Researcher: The target is bacterial 5-hydroxyisourate hydrolase, with this sequence: MSKISTHALDLTRGRPAAGLGVRLLHQGKLLTEITTNADGRSEAPLALDPATGDYQIEFSVGPYYRQLGIDSPFLETVPIAFRVTAGESYHIPLSFTPWAYSTYRGS

The starting nanobody, numbered sequentially along its chain, is: QVQLAETGGGLVQPGGARTLSCAASESVSSLNVMGWYRQAPGKPRELVAEILRNGGPVYGDSLKGRFTISRDNAANTVNLQMNNLAPEDTALYYCNAVRYLRGKMYDYWGQGTQVTVSS

A model of the two together, with the target as the first chain:
């Protein structure tokens, strides 16, 4: 079974980002919306056996920091657009602060 | 400096319950995060539960449903209700508080309170 998955790391705290809103879209249509668990992951993959096409993951970093009582005046929603080929798995982690983020295709 | 004092540890029988309390030298509602970690002998310190300033609690994965964290503003404490305790819950339990100031996170730790579960 191929899948789309993520893992979120809050670099300001140096810990996994628990309670981070994550949305997965396919061609602009919302497929999945979850909140990360204590390990900074979704309980289930964001998608199973995804069709070939264009996807976007959206991370709600602003609301995440505000639940901590921290301003996030720069980053509010981090979008990551990527292309999927059916049959392949995509792990797309996010490392972030209120001011910067990075991502890559993991394994 | 934020000072934290844990109370409520001790010996408990399997299946028993216990409430840990953490008093802070600052208002508990003003700190960005308050919570509980534990460390069993020979194991790394792990998150038990934390409560976010403007959000709900976060629980460690292995603790689902047995532990409840709460903030008591009147007593100025953060409390951990532990139910159905088992020998694997034996650990030194630490109160933790986090303050965010000018882009930095500052961690504060209590000295810990021992919880021992034995038959």
């Amino acid at each position: 079974m191929s899948k789309i998955s993520t893992h979120a790391l809050d670099l300001t705290r140096g810990r996994p980002a628990a309670g981070l809103g994550v949305r997965l879209l396919h061609q602009g249509k919302l497929l999945t919306e979850i909140t990360t668990n204590a390990d900074g992951r979704s309980e289930a993959p964001l998608a199973l056996d995804p069709a070939t096409g264009d996807y976007q993951i959206e991370f709600s970093v602003g609301p995440y920091y505000r639940q901590l009582g921290i301003d996030s005046p720069f980053l509010e929603t981090v979008p990551i657009a990527f292309r999927v080929t059916a049959g392949e798995s995509y792990h797309i982690p996010l490392s972030f602060t209120p001011w910067a983020y990075s991502t890559y295709r993991g394994s | 400096q934020v000072q934290l004092a844990e109370t409520g540890g001790g010996l408990v029988q399997p299946g028993g319950a216990r409430t840990l309390s953490c008093a802070a030298s600052e208002s508990v509602s003003s700190l960005n995060v308050m919570g509980w970690y534990r460390q069993a002998p020979g194991k790394p310190r792990e998150l038990v539960a934390e409560i976010l300033r403007n959000g709900g609690p976060v629980y460690g994965d292995s603790l689902k449903g047995r532990f409840t964290i709460s903030r008591d503003n009147a007593a100025n404490t953060v409390n951990l209700q532990m139910n159905n305790l088992a020998p694997e819950d034996t650990a030194l339990y630490y109160c933790n508080a986090v303050r965010y100031l000018r882009g930095k996170m500052y961690d504060y730790w209590g000295q810990g309170t021992q919880v021992t579960v034995s038959s």

Modeller: All structures and binding effects here are computed predictions, not experimental measurements.

Researcher: The first candidate is N32Y in CDR1, where the asparagine hydrogen-bonds to the backbone of the target's L68 and G69. How does it fare?

Modeller: The mutation is predicted to be severely damaging, and no reliable binding pose emerges. A bulky ring probably cannot stand in for a short amide that sits against the target's backbone.

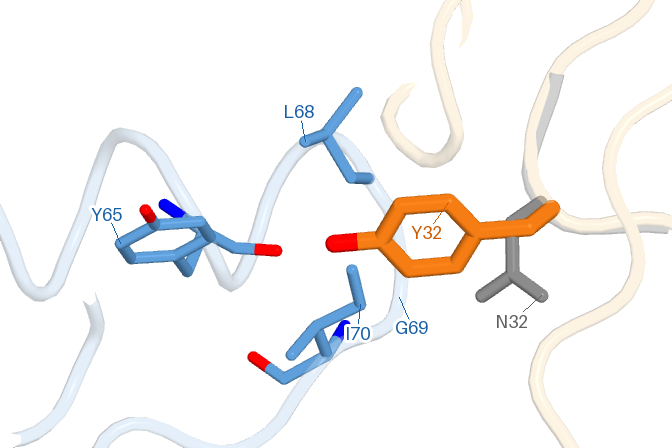
N32Y laid onto the earlier design's pose near target Y65, L68, G69 and I70, with the old side chain gray, the new one orange and target residues blue. In every panel, a dashed line is a polar contact in that particular model; the description keeps to bonds found in a majority of the models.

Researcher: Back on the starting design, what about G55N with V58Y in CDR2? G55 makes a backbone-to-backbone hydrogen bond with target Q67, and V58 rests against target A18 and A38.

Modeller: This is a poorer predicted binder. N55 packs against Q67 and hydrogen-bonds to it, but the backbone pairing is gone. Y58 adds target G19 to the alanine contacts, while the binder's Y100 loses target T12. Losing the backbone bond may matter, though either mutation could be responsible.

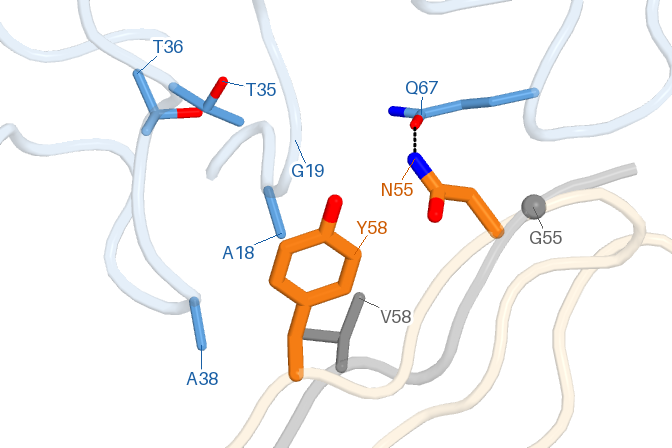
G55N and V58Y near target A18, G19, A38 and Q67.

Researcher: What happens with N54G? This CDR2 asparagine hydrogen-bonds to the backbone of target R66, pairs backbone to backbone with Q67, and packs against it.

Modeller: It is a far poorer predicted binder, with no dependable pose. Glycine removes the amide side chain and adds flexibility, which probably loosens the loop's hold on the end of the target's helix.

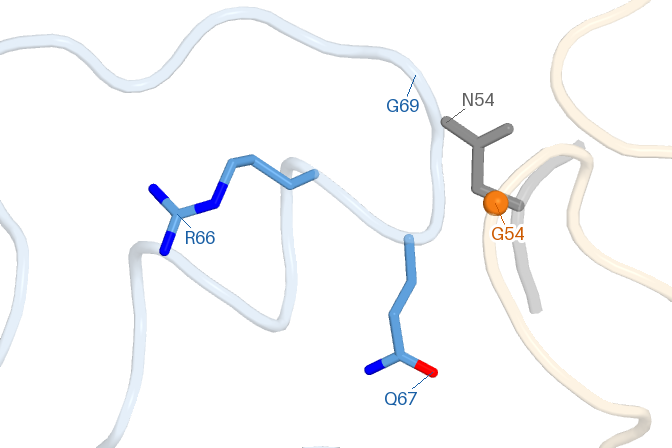
N54G beside target R66, Q67 and G69.

Researcher: The next candidate combines V33Y in CDR1 and M105I in CDR3. V33 only grazes target R13 and L68, while M105 lies against target T12 and R13.

Modeller: The pair is predicted to be damaging. Y33 hydrogen-bonds to R13 and packs against it and L68, but I105 reaches only T12. The binder's R53 gains contacts along target Q67 to G69, while N54 loses its bond to R66 and G55 its bond to Q67. The larger ring may displace CDR2, although the mutations' effects cannot be separated.

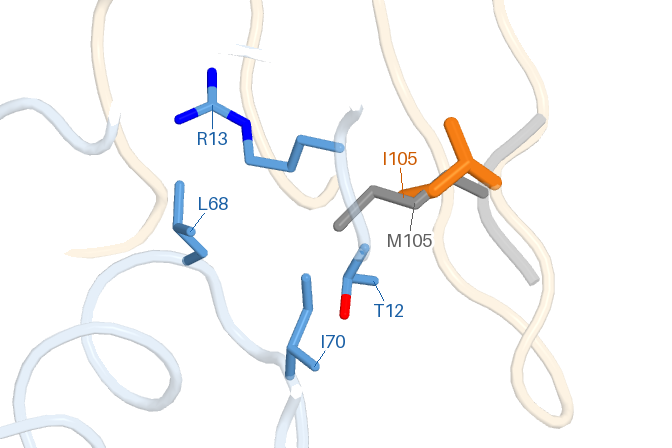
M105I near target T12, R13, L68 and I70.

Researcher: And Y59R? That CDR2 tyrosine has only marginal contact with target A38.

Modeller: It gives a poorer predicted binder, so the starting design remains the running best. Arginine is just as marginal against A38, and the binder's M105 picks up target I70. These contacts do not explain the decline.

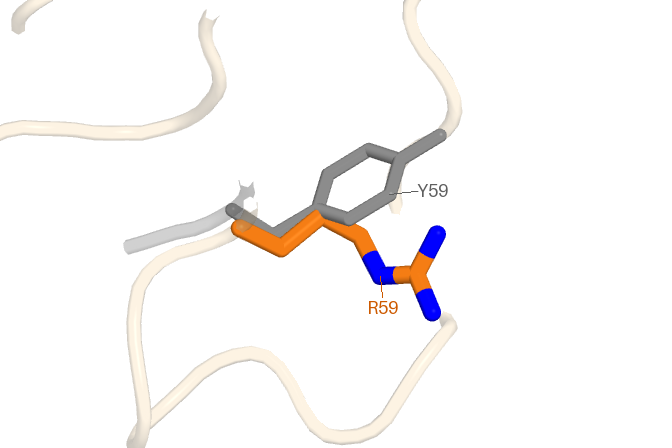
Y59R, with no target residue close enough to be drawn.

Researcher: How does G55Y do, replacing the glycine whose backbone pairs with target Q67?

Modeller: The predicted damage is large, and the candidate has no trustworthy pose. Glycine needs little room and adopts backbone angles that other residues find costly. Either property could matter this close to the helix.

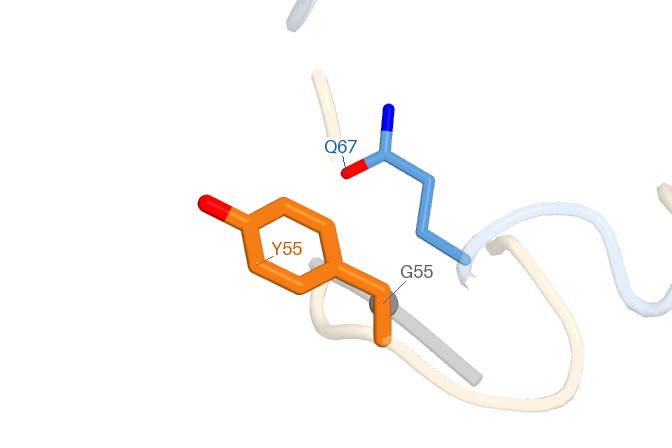
G55Y beside target Q67.

Researcher: In CDR3, Y100 packs against the target's T12 and I70. What does Y100R do?

Modeller: Arginine is predicted to be very damaging, leaving the binding pose uncertain. The threonine methyl and the isoleucine offer a largely nonpolar surface, which probably suits a broad ring better than a flexible, charged chain.

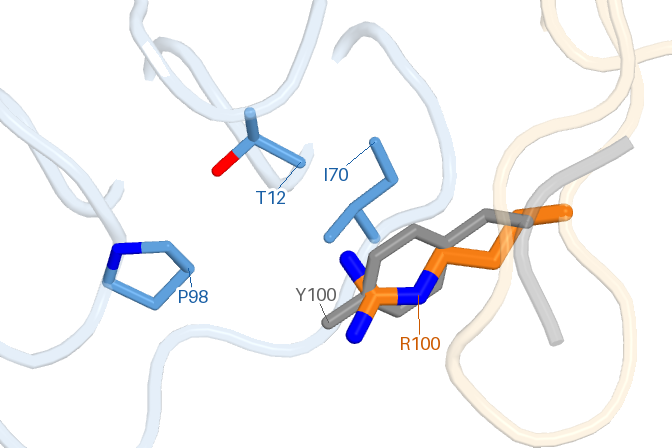
Y100R near target T12, I70 and P98.

Researcher: What about Y100K, at that same contact with target T12 and I70?

Modeller: This too is a poorer predicted binder, though by less than the arginine candidate. Lysine keeps I70, which the binder's M105 now also touches, but loses T12. Its narrow chain seems unable to cover the surface that tyrosine spans.

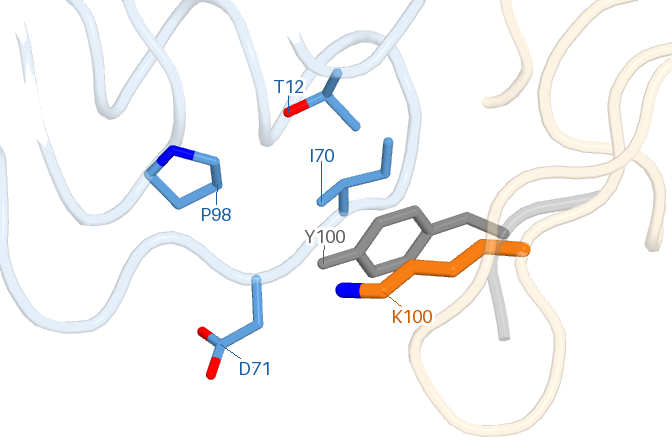
Y100K near target T12, I70, D71 and P98.

Researcher: Next come Y59E in CDR2 and G103L in CDR3. The original residues just brush target A38 and T12, respectively.

Modeller: Together they are predicted to be strongly damaging, and no convincing pose results. Such faint contacts cannot account for that. Either residue might support its loop's shape, but this candidate cannot show which matters.

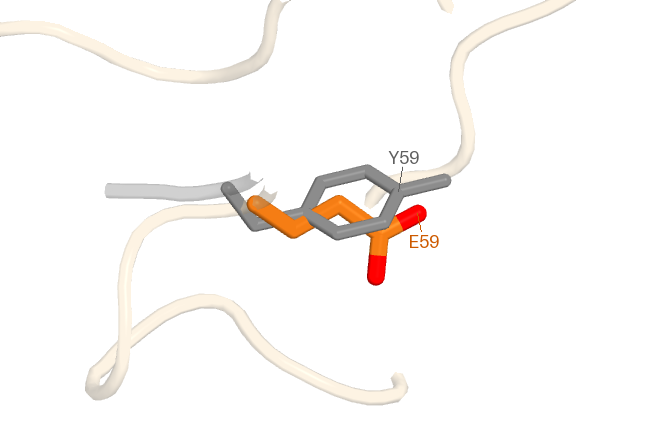
Y59E, with no target residue near enough to appear.

Researcher: Consider R53K with V58I, both in CDR2. R53 skims target Q67, L68 and G69, and V58 sits on target A18 and A38.

Modeller: The combination is predicted to be advantageous and becomes the running best. K53 settles against G69, I58 keeps both alanines, and the binder's M105 gains target I70. Isoleucine's extra carbon may fill the small nonpolar patch better, and lysine may fit more neatly at the helix end. Neither can be credited alone.

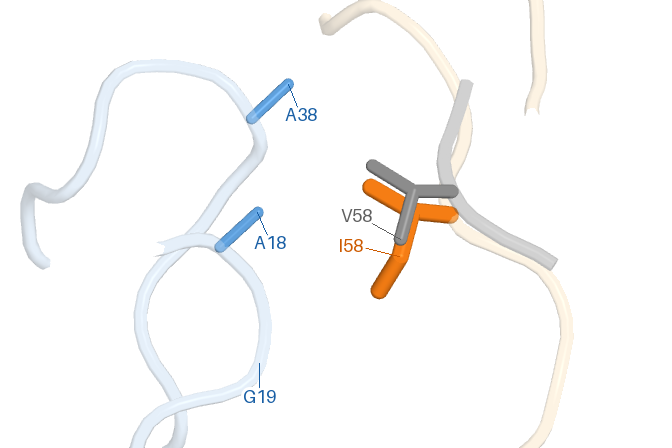
V58I near target A18, G19 and A38.

Researcher: With those mutations carried forward, what does G55K do? In this design the glycine makes only light contact with target Q67.

Modeller: The result is a much poorer predicted binder, even though lysine packs against Q67 and hydrogen-bonds to it. Alongside the asparagine and tyrosine candidates, this suggests that glycine's small size or backbone freedom is worth more than added contacts.

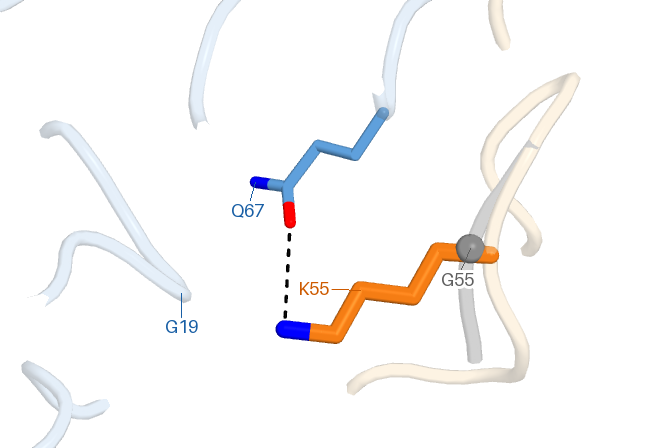
G55K near target G19 and Q67.

Researcher: And V33Q, where the binder's valine now packs against target R13?

Modeller: Heavy damage is predicted. Glutamine exchanges that packing for a hydrogen bond to R13. Tyrosine here also bonded to R13 in a candidate that declined, so a compact nonpolar residue may fit better than a longer one with a polar tip.

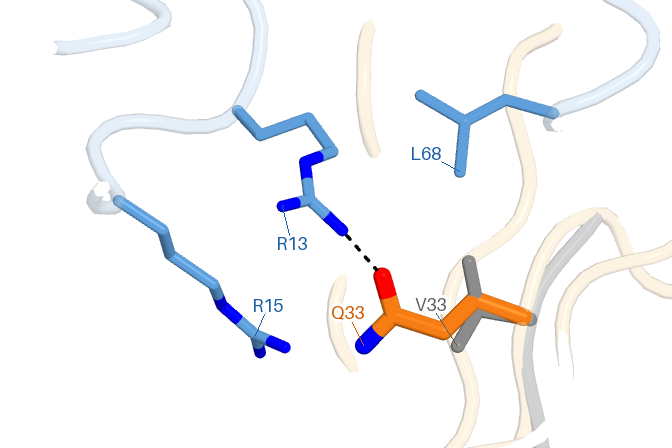
V33Q near target R13, R15 and L68.

Researcher: What about N32T? In the running best, N32 hydrogen-bonds to the backbone of target L68.

Modeller: Threonine makes this a far poorer predicted binder. It touches L68 but forms no hydrogen bond. Since both a small residue and a large one fare badly, the reach and geometry of the amide probably count for more than size alone.

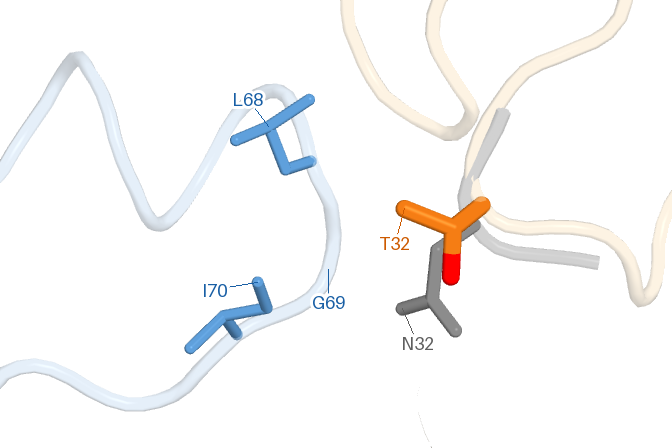
N32T beside target L68, G69 and I70.

Researcher: The next candidate is V98E in CDR3, where valine makes only glancing contact with target R13.

Modeller: It is a better predicted binder and takes over as the running best. E98 forms salt bridges with the target's R13 and R15 and packs against R15, although the binder's M105 loses target I70. The likely gain comes from placing a negative charge beside arginines that valine could not complement.

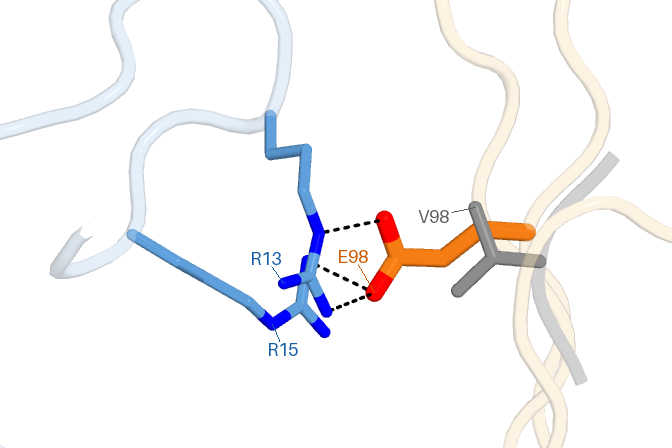
V98E beside target R13 and R15.

Researcher: Keeping E98, how does N54G with Y100I fare? N54 bonds to the backbones of target R66 and Q67 and packs against Q67, while Y100 covers target T12 and I70.

Modeller: These mutations are predicted to be damaging. G54 retains only the backbone pairing with Q67. I100 touches I70 and target R13 but not T12, which the binder's M105 also loses. N54G was unfavorable alone on the starting design, so it probably contributes, and isoleucine's own effect is unclear.

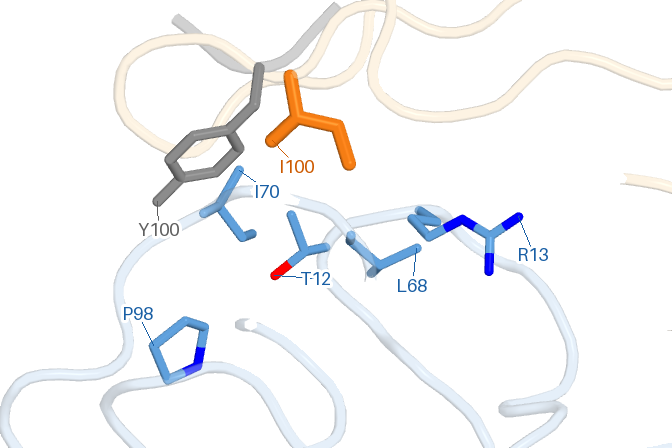
Y100I near target T12, R13, L68, I70 and P98.

Researcher: What about N32W with N54E? These asparagines hydrogen-bond to the target's backbone, N32 at L68 and N54 at R66 and Q67.

Modeller: That candidate is a much poorer predicted binder. W32 finds no stable contact, and E54 keeps only the backbone pairing with Q67. Other contacts shift, with the binder's L52 losing L68, G55 its bond to Q67, and I58 target A38. Glutamate's side chain cannot donate a hydrogen bond as an amide can, and tryptophan may be too bulky, but their shares are unresolved.

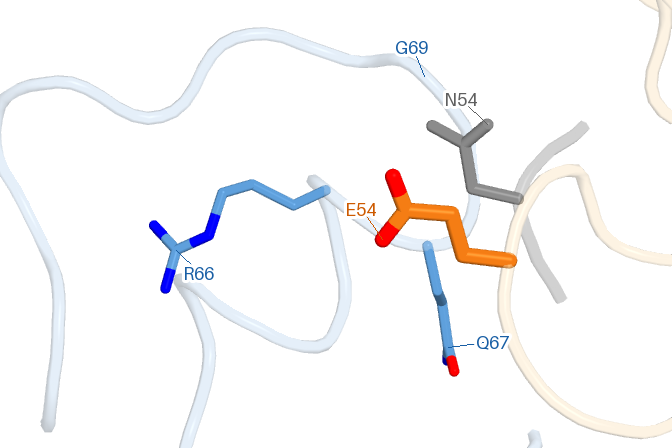
N54E near target R66, Q67 and G69.

Researcher: Now take E98D with Y100D. E98 forms salt bridges with target R13 and R15 and packs against R15, and Y100 lies on target T12 and I70.

Modeller: Predicted binding is poorer. D98 preserves the salt bridges but not the packing against R15, and D100 touches only I70. Elsewhere, the binder's K53 loses target G69, while V33 gains R13 and M105 gains I70. The shorter acid at 98 could be a cost, as could a charge replacing the ring at 100.

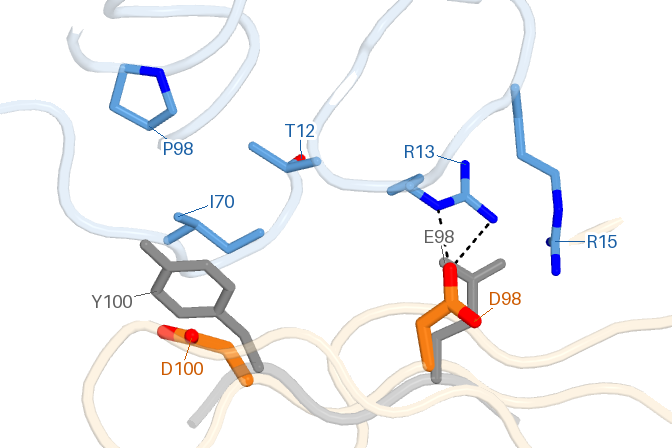
E98D and Y100D near target T12, R13, R15, I70 and P98.

Researcher: And L52Y in CDR2, where leucine packs against the target's Q67 and L68?

Modeller: Tyrosine is predicted to be advantageous, making this the running best. It keeps that packing and adds a hydrogen bond to the backbone of target A18. The ring probably fills leucine's role while its hydroxyl reaches a neighboring loop. That appears to outweigh losing K53's contact with target G69 and G55's backbone bond to Q67.

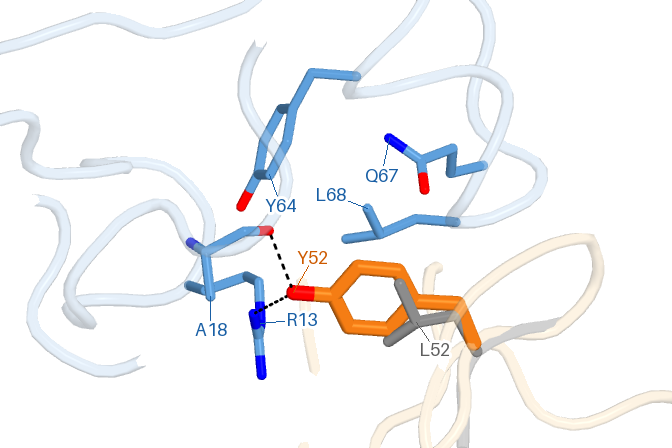
L52Y among target R13, A18, Y64, Q67 and L68.

Researcher: Which design is best overall?

Modeller: The one carrying L52Y, R53K, V58I and V98E. It is a far better predicted binder than the start, with a confidently modelled interface. Its sequence is: QVQLAETGGGLVQPGGARTLSCAASESVSSLNVMGWYRQAPGKPRELVAEIYKNGGPIYGDSLKGRFTISRDNAANTVNLQMNNLAPEDTALYYCNAERYLRGKMYDYWGQGTQVTVSS

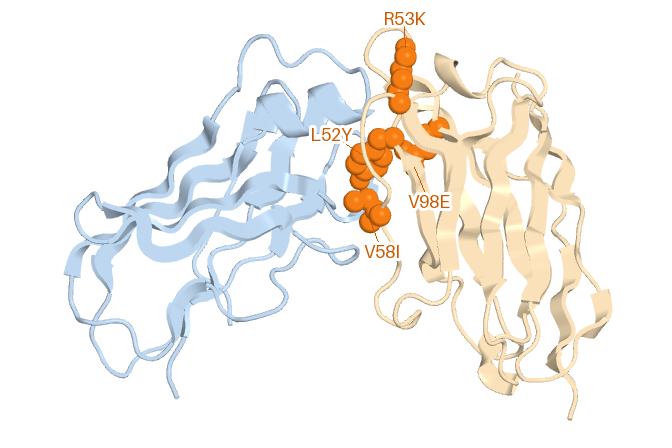
The whole final complex, with the target pale blue, the binder pale orange and the side chains that differ from the start as orange spheres.

Researcher: What does this target want from a binder?

Modeller: At the target's R13 and R15, the predictions favor acidic partners. The binder's E98 pairs with both, E50 with R13 and D107 with R15, while framework Y37 hydrogen-bonds to R15. Only the acid at 98 is supported by a mutation made alone.

Along the helix end, from target R66 to G69, they favor asparagines at binder positions 32 and 54 to bond with the backbone, glycine at 55, and a compact valine at 33. Tyrosine at 52 links this helix to target A18. Nonpolar contacts complete the site, with the binder's Y100 on T12 and I70, M105 on T12 and R13, and I58 on A18 and A38. The support for I58 is shared with K53.

The predictions argue against replacing either asparagine, adding a side chain at 55, or putting a charge at 100 or 59. The binder's D61 remains near the like-charged D39 and E43 of the target, a possible but untested weakness. A new hydrogen bond is not enough on its own, as Q33 and K55 show. The favored single mutations add a polar interaction while preserving or extending the residue's packing.